The target is a bacterial phosphatase of the haloacid dehalogenase (HAD) family. The site spans several helices and loops, where many acidic side chains surround a small nonpolar patch.

Target sequence: MRLELPAGTFRAYLFDCDGTIVDSMPLHYKAWKKALAEHGAEYEEELFYAWGGRPIREIIRLLNEMQGLEMPVEELAARKEALYHQLVPTLQPIPEVVEHIDAKHGHIPMAVVSGSRRSSVTASLGAVNLLDKFDTLVCAEDYKNGKPAPDAFLLAAERLGVPPAECLVFEDTDLGIEAATAAGMVSVKVPQPLERG

The starting design is a helical minibinder of 83 residues: SQLERDEREIKARLRALIQFMREVDREELRRRERREAAEAAGDGGLAAALEAEDEAWSERMKEEQREQWQELRPVMDRYRRNQ

Predicted structure:
């Protein structure tokens, strides 16, 4: 299945990592379910995908606020991350996106923009041998407000020295697309596993 | 069956909650833009007033999210028990 790009000339590509470059969303969901079950908390799959793109700690705080819980944010984030890292050896790239990375590598600057911590992003990209393709990685540690706020995408454009209007964002989540729009950027939607039929 | 009714209700309520949260996200961005515009214009009084309003609004939205979850949870518990 080929990913069609919007019309226009773009001077930079900005990629979400999970669900965009790597087919990691099912693995993240598995890690979340196990970590949250250890605290008696629930995370419906539809909600997981709706919140896709948010930083781990923000998701935990939202779950606490929504469900009236007091789960320890740092401990739970570390546990979820550890569980995800156990699954990384099984990770596969998303070929339709990698095609575009390979086509433009060396011709325009490219960045990764993720709600995940640097350790997870680095591990995931390393596992599929794509870490060297990107000029910068904007990870959860690098910005204050996560998706759907535009902060992470704007930081990436700034680091690449490319105006937002000349960036193309690859994203699999509604939150990520909303963040790109808020940043003044054009985006392309990468189908999620449930959408691929 | 009760299992089928519960599944349908869970799906409907979760979809409604997700739609609500998306609308909250969009409104939060609009409110942030207003605050940033006031700051850029050097109107510290307006910026402070908007921040207070947005904080109160945010707290109301969190309470509404919690209420929707509270309505959903008994149905989810029953569904899991009968699973």
């Amino acid at each position: 299945m080929r990913l069609e790009l919007p019309a226009g000339t773009f001077r930079a590509y900005l990629f979400d990592c999970d669900g965009t470059i790597v087919d990691s969303m099912p693995l993240h969901y598995k890690a979340w379910k196990k970590a949250l079950a250890e605290h008696g908390a629930e995370y419906e799959e539809e909600l997981f995908y709706a919140w896709g793109g948010r930083p781990i700690r923000e998701i935990i705080r939202l779950l606490n606020e929504m469900q009236g819980l007091e789960m320890p944010v740092e401990e739970l984030a570390a546990r979820k991350e550890a569980l995800y890292h156990q699954l990384v050896p099984t990770l596969q790239p998303i070929p339709e996106v990698v095609e575009h990375i390979d086509a433009k590598h060396g011709h325009i600057p490219m960045a990764v923009v993720s709600g995940s911590r640097r350790s997870s992003v680095t591990a995931s990209l390393g596992a599929v041998n794509l870490l060297d393709k990107f000029d910068t990685l904007v990870c959860a540690e690098d910005y204050k407000n996560g998706k759907p706020a535009p902060d992470a995408f704007l930081l990436a454009a700034e680091r690449l020295g490319v105006p937002p209007a000349e960036c193309l964002v690859f994203e699999d989540t509604d939150l990520g697309i909303e963040a790109a729009t808020a940043a003044g950027m054009v985006s392309v939607k990468v189908p999620q596993p449930l959408e691929r039929g | 069956s009760q299992l089928e009714r519960d599944e349908r209700e869970i799906k409907a309520r979760l979809r409604a909650l997700i739609q609500f949260m998306r609308e909250v996200d969009r409104e939060e961005l609009r409110r942030r833009e207003r605050r940033e515009a006031a700051e850029a214009a050097g109107d510290g009084g307006l910026a402070a007033a908007l921040e207070a309003e947005d904080e109160a609004w945010s707290e109301r939205m969190k309470e509404e999210q919690r209420e929707q979850w509270q309505e959903l949870r008994p149905v989810m518990d029953r569904y899991r028990r009968n699973q």

Every structure and binding outcome here is computed, with no measured affinity behind it. Each trial makes a mutation in the running best, initially the starting design.

What does Trp69Gln do in the binder's second helix, where tryptophan rests against target Met66 and Gln67? The variant is predicted to bind more weakly and cannot be placed reliably on the target. Glutamine probably cannot replace the broad nonpolar face of the indole ring.

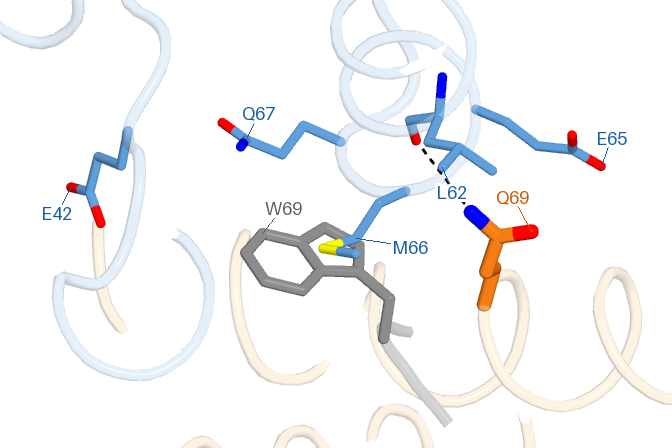
Trp69Gln is shown with the old side chain gray, the new one orange and target residues, including Met66 and Gln67, blue. Only one of the repeated predictions is pictured each time, with dashes for its possible hydrogen bonds; the text counts only contacts that most of the models share.

How does Leu29Ala fare in the first helix, where leucine grazes target Pro148, Ala149, Pro150 and Ala182? Predicted binding is about the same, so leucine stays. Alanine makes no lasting contact, suggesting that those glancing touches contribute little.

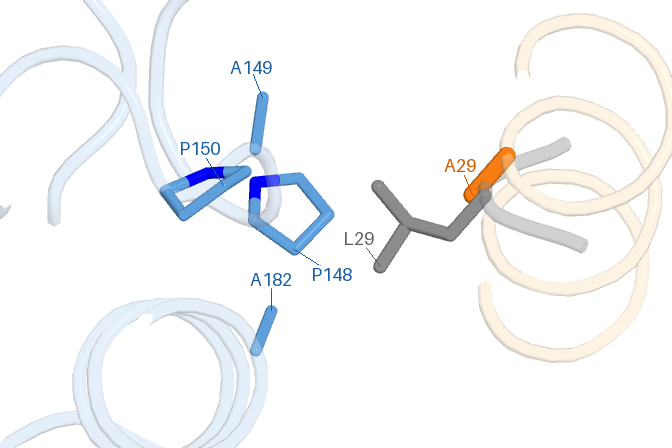
Leu29Ala appears beside target Pro148, Ala149, Pro150 and Ala182.

What follows from Arg80Met, which replaces a second-helix arginine that lies against target Glu42 in a salt bridge? The predicted effect is negative, and the binder's placement becomes uncertain. Methionine is long but neutral, so the missing positive charge is a likely cause.

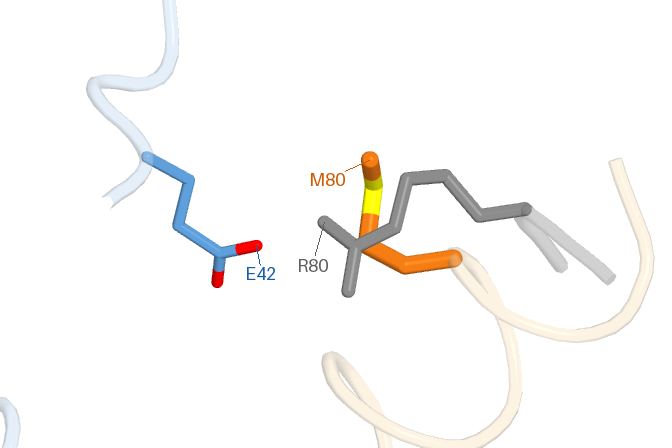
Arg80Met is shown with target Glu42.

Does Asp77Glu matter, given that this second-helix aspartate sits near the similarly charged target Glu42? Predicted binding hardly changes, and the mutation is left behind. Glutamate has no steady partner and keeps the negative charge, so the electrostatics may be much the same.

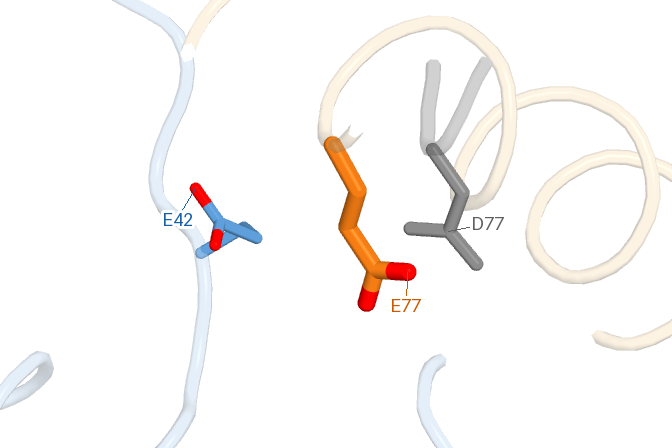
Asp77Glu appears near target Glu42.

What happens with Arg26Lys, where the first-helix arginine forms a salt bridge to target Glu178? The predicted effect is neutral, and arginine stays. Lysine loses the bridge, but binder Arg22 now pairs with target Glu178 and binder Arg80 with target Glu44, which may compensate.

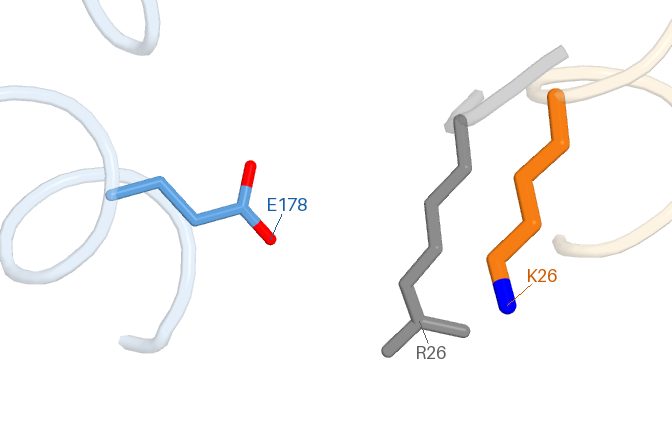
Arg26Lys is drawn with target Glu178.

How does Ile18Leu affect the first helix, where isoleucine nestles against target Glu46, Leu47 and Ala50? This variant is predicted to bind more weakly, with no dependable bound arrangement. The side chains are isomers, so the fit probably depends on where they branch.

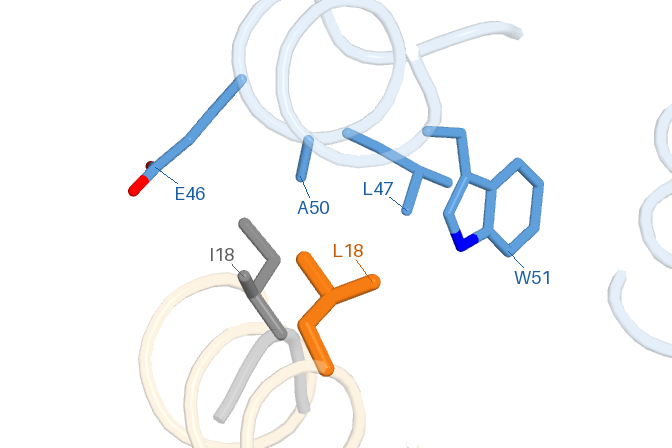
Ile18Leu is shown with target Glu46, Leu47, Ala50 and Trp51.

What comes of Met76Phe, at a second-helix methionine that brushes target Glu42 and Glu44? Its predicted effect is negative. The complex is too uncertain to show new contacts, but a rigid ring may fit this acidic edge less easily than flexible methionine.

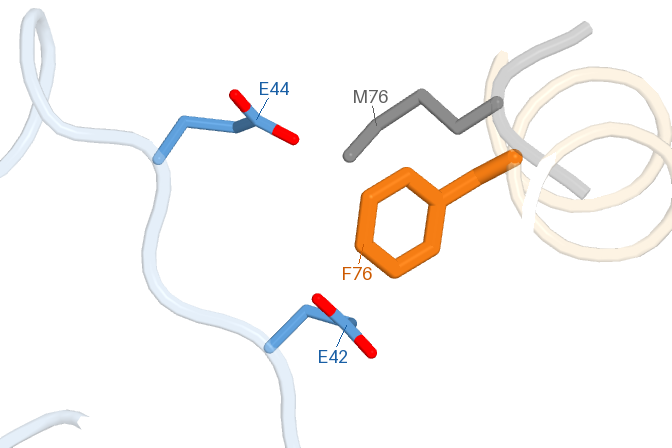
Met76Phe appears beside target Glu42 and Glu44.

What does Glu39Ala change, at a first-helix position with no persistent target contact? Binding is predicted to stay level, and the starting design remains the running best. Alanine also finds no partner, as expected away from the interface.

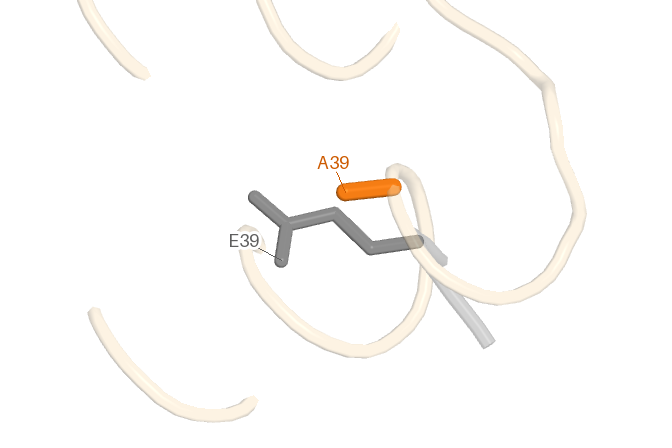
Glu39Ala is shown with no target residue close enough to draw.

How does Ile18Tyr fare, replacing the isoleucine that meets target Glu46, Leu47 and Ala50? The prediction is for weaker binding, without a reliable placement. Tyrosine may be too bulky, and together with the leucine trial this suggests a space suited to isoleucine's shape.

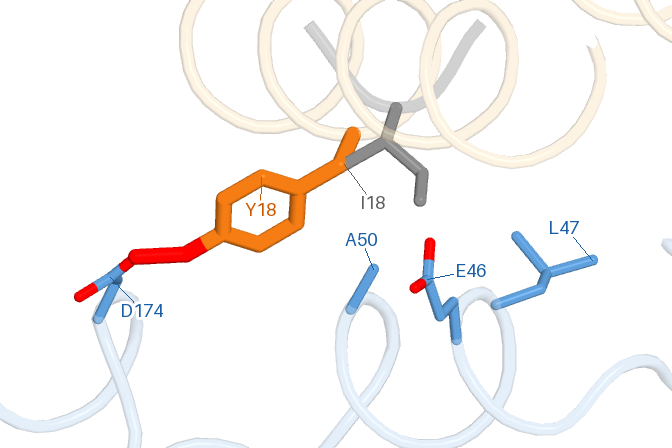
Ile18Tyr is drawn with target Glu46, Leu47, Ala50 and Asp174.

What is the effect of Arg73Lys, where the second-helix arginine has no regular partner on the target? The variant is predicted to bind far more tightly and becomes the running best. Lysine has no steady contact in this model either, although binder Arg80 gains a salt bridge to target Glu44. That bridge also appears with Arg26Lys without benefit, so the contacts do not explain so large a gain.

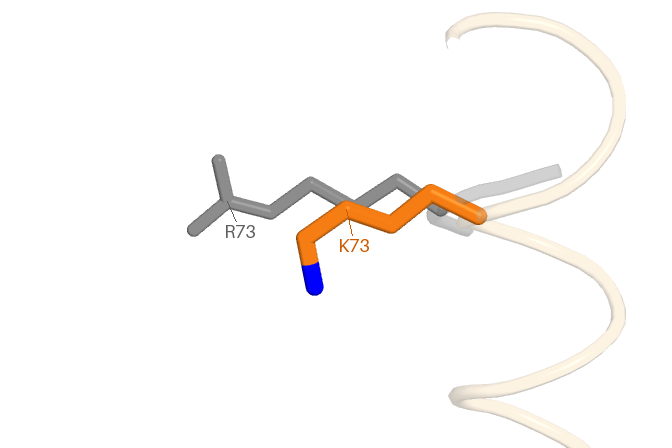
Arg73Lys appears with no target residue near enough to include.

With binder Lys73 in place, what does Met21Gln do to a first-helix position that leans on target Trp51? The predicted effect is positive, and the mutation is carried forward. Glutamine lightly touches target Trp51 and Arg54, while binder Leu17 settles against target Met66. Binder Arg66 trades its packing against target Glu65 and Met66 for a hydrogen bond to the Glu65 backbone. A polar amide may suit this border between aromatic and charged residues, or the gain may come from the surrounding shifts.

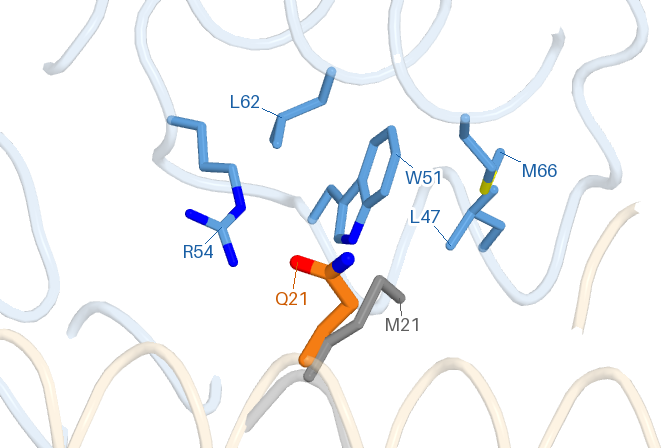
Met21Gln is shown among target residues including Trp51, Arg54 and Met66.

What about Gln65Lys, where the binder's second-helix glutamine lies against target Met66? Tighter binding is predicted, making this the running best. The new lysine and binder Lys62 both form salt bridges to target Glu65, while binder Arg66 gives up its own bridge there and meets target Gly68. Added positive charge beside an acidic side chain plausibly accounts for the gain.

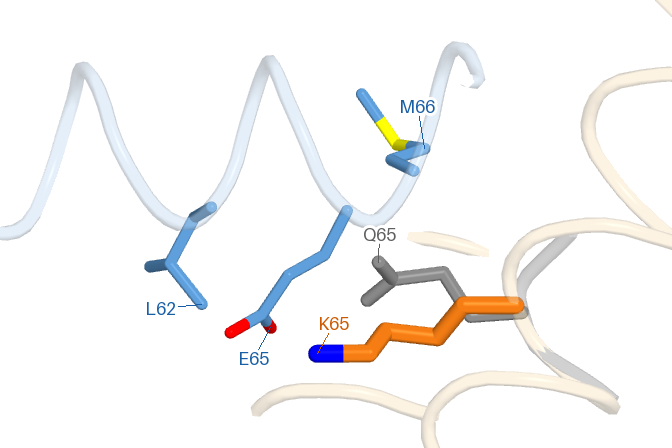
Gln65Lys appears with target Leu62, Glu65 and Met66.

How does Arg26His compare with the arginine that pairs with target Glu178? Predicted binding is essentially unchanged, so arginine is retained. Histidine rests against Glu178 and hydrogen-bonds to it, and binder Arg22 gains contact with target Leu175. As with lysine, other contacts seem able to stand in for this salt bridge.

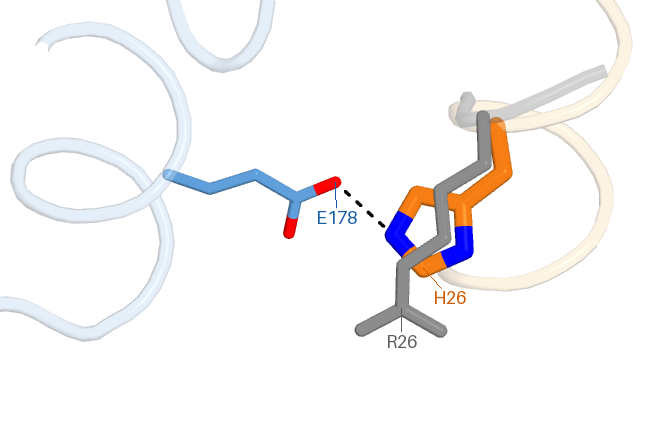
Arg26His is shown beside target Glu178.

What follows from Asp25Tyr, where the first-helix aspartate forms a salt bridge with target Arg54 and touches Pro148? The predicted effect is strongly negative. Tyrosine hydrogen-bonds to the backbone of target Gly146 and lies against Pro148 and Ala149, but the Arg54 bridge is gone. Also lost are the bridges from binder Arg32 to target Asp151 and binder Lys62 to target Glu65, and binder Met76's contact with target Glu42. Losses on both helices suggest that the large ring shifts the whole binder.

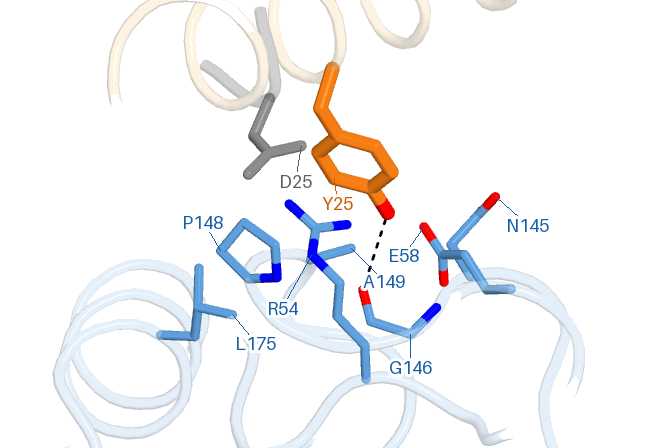
Asp25Tyr is drawn with target residues including Arg54, Gly146, Pro148 and Ala149.

What does Trp69Gln do in the current running best, where tryptophan covers target Glu42, Met66 and Gln67? The variant is predicted to bind far more weakly, and its position on the target is unresolved. The mutations carried forward apparently cannot make up for the missing ring.

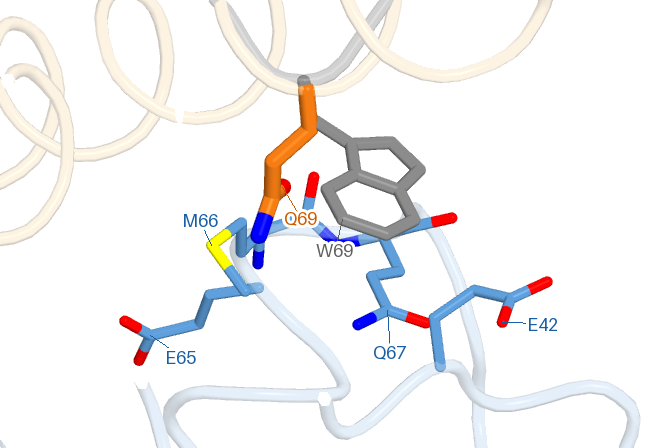
Trp69Gln is overlaid on the earlier design's pose, with target Glu42, Glu65, Met66 and Gln67.

Does Ser1Gly make a difference at the binder's amino terminus, where serine has no stable target contact? The predicted effect is neutral, and serine stays. Glycine makes no steady contact either, probably because this end lies outside the interface.

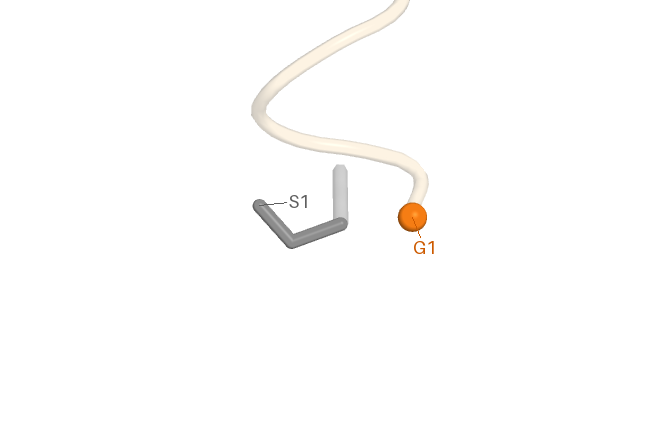
Ser1Gly is shown with no target residue within drawing distance.

The best design overall combines Met21Gln, Gln65Lys and Arg73Lys. It is predicted to bind far more tightly than the start, with a confidently modelled interface.

Its sequence is: SQLERDEREIKARLRALIQFQREVDREELRRRERREAAEAAGDGGLAAALEAEDEAWSERMKEEKREQWQELKPVMDRYRRNQ

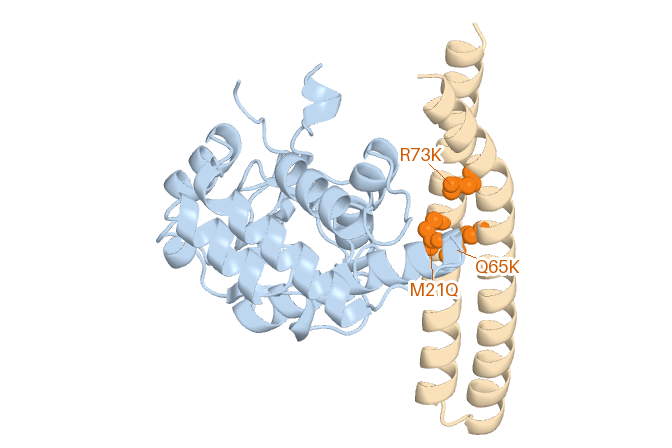
The whole final complex shows the target in pale blue, the binder in pale orange and the side chains that differ from the start as orange spheres.

Against this target, the predictions favor closely fitted nonpolar contacts surrounded by complementary charges. On the binder's first helix, that means isoleucine at 18 against target Leu47 and Ala50, polar glutamine at 21 beside target Trp51, and small, acidic aspartate at 25 facing target Arg54. On the second, it means tryptophan at 69 over target Met66, lysine at 65 for target Glu65, and flexible methionine at 76 with positive arginine at 80 beside target Glu42 and Glu44. Lysine is preferred to arginine at 73 and pairs with target Glu42 in the final model, though the reason for its advantage remains uncertain.

Binder positions 1, 26, 29, 39 and 77 tolerate the mutations tried. The predictions argue against reshaping Ile18, placing bulky rings at 25 or 76, removing the ring at 69 or neutralizing the charge at 80.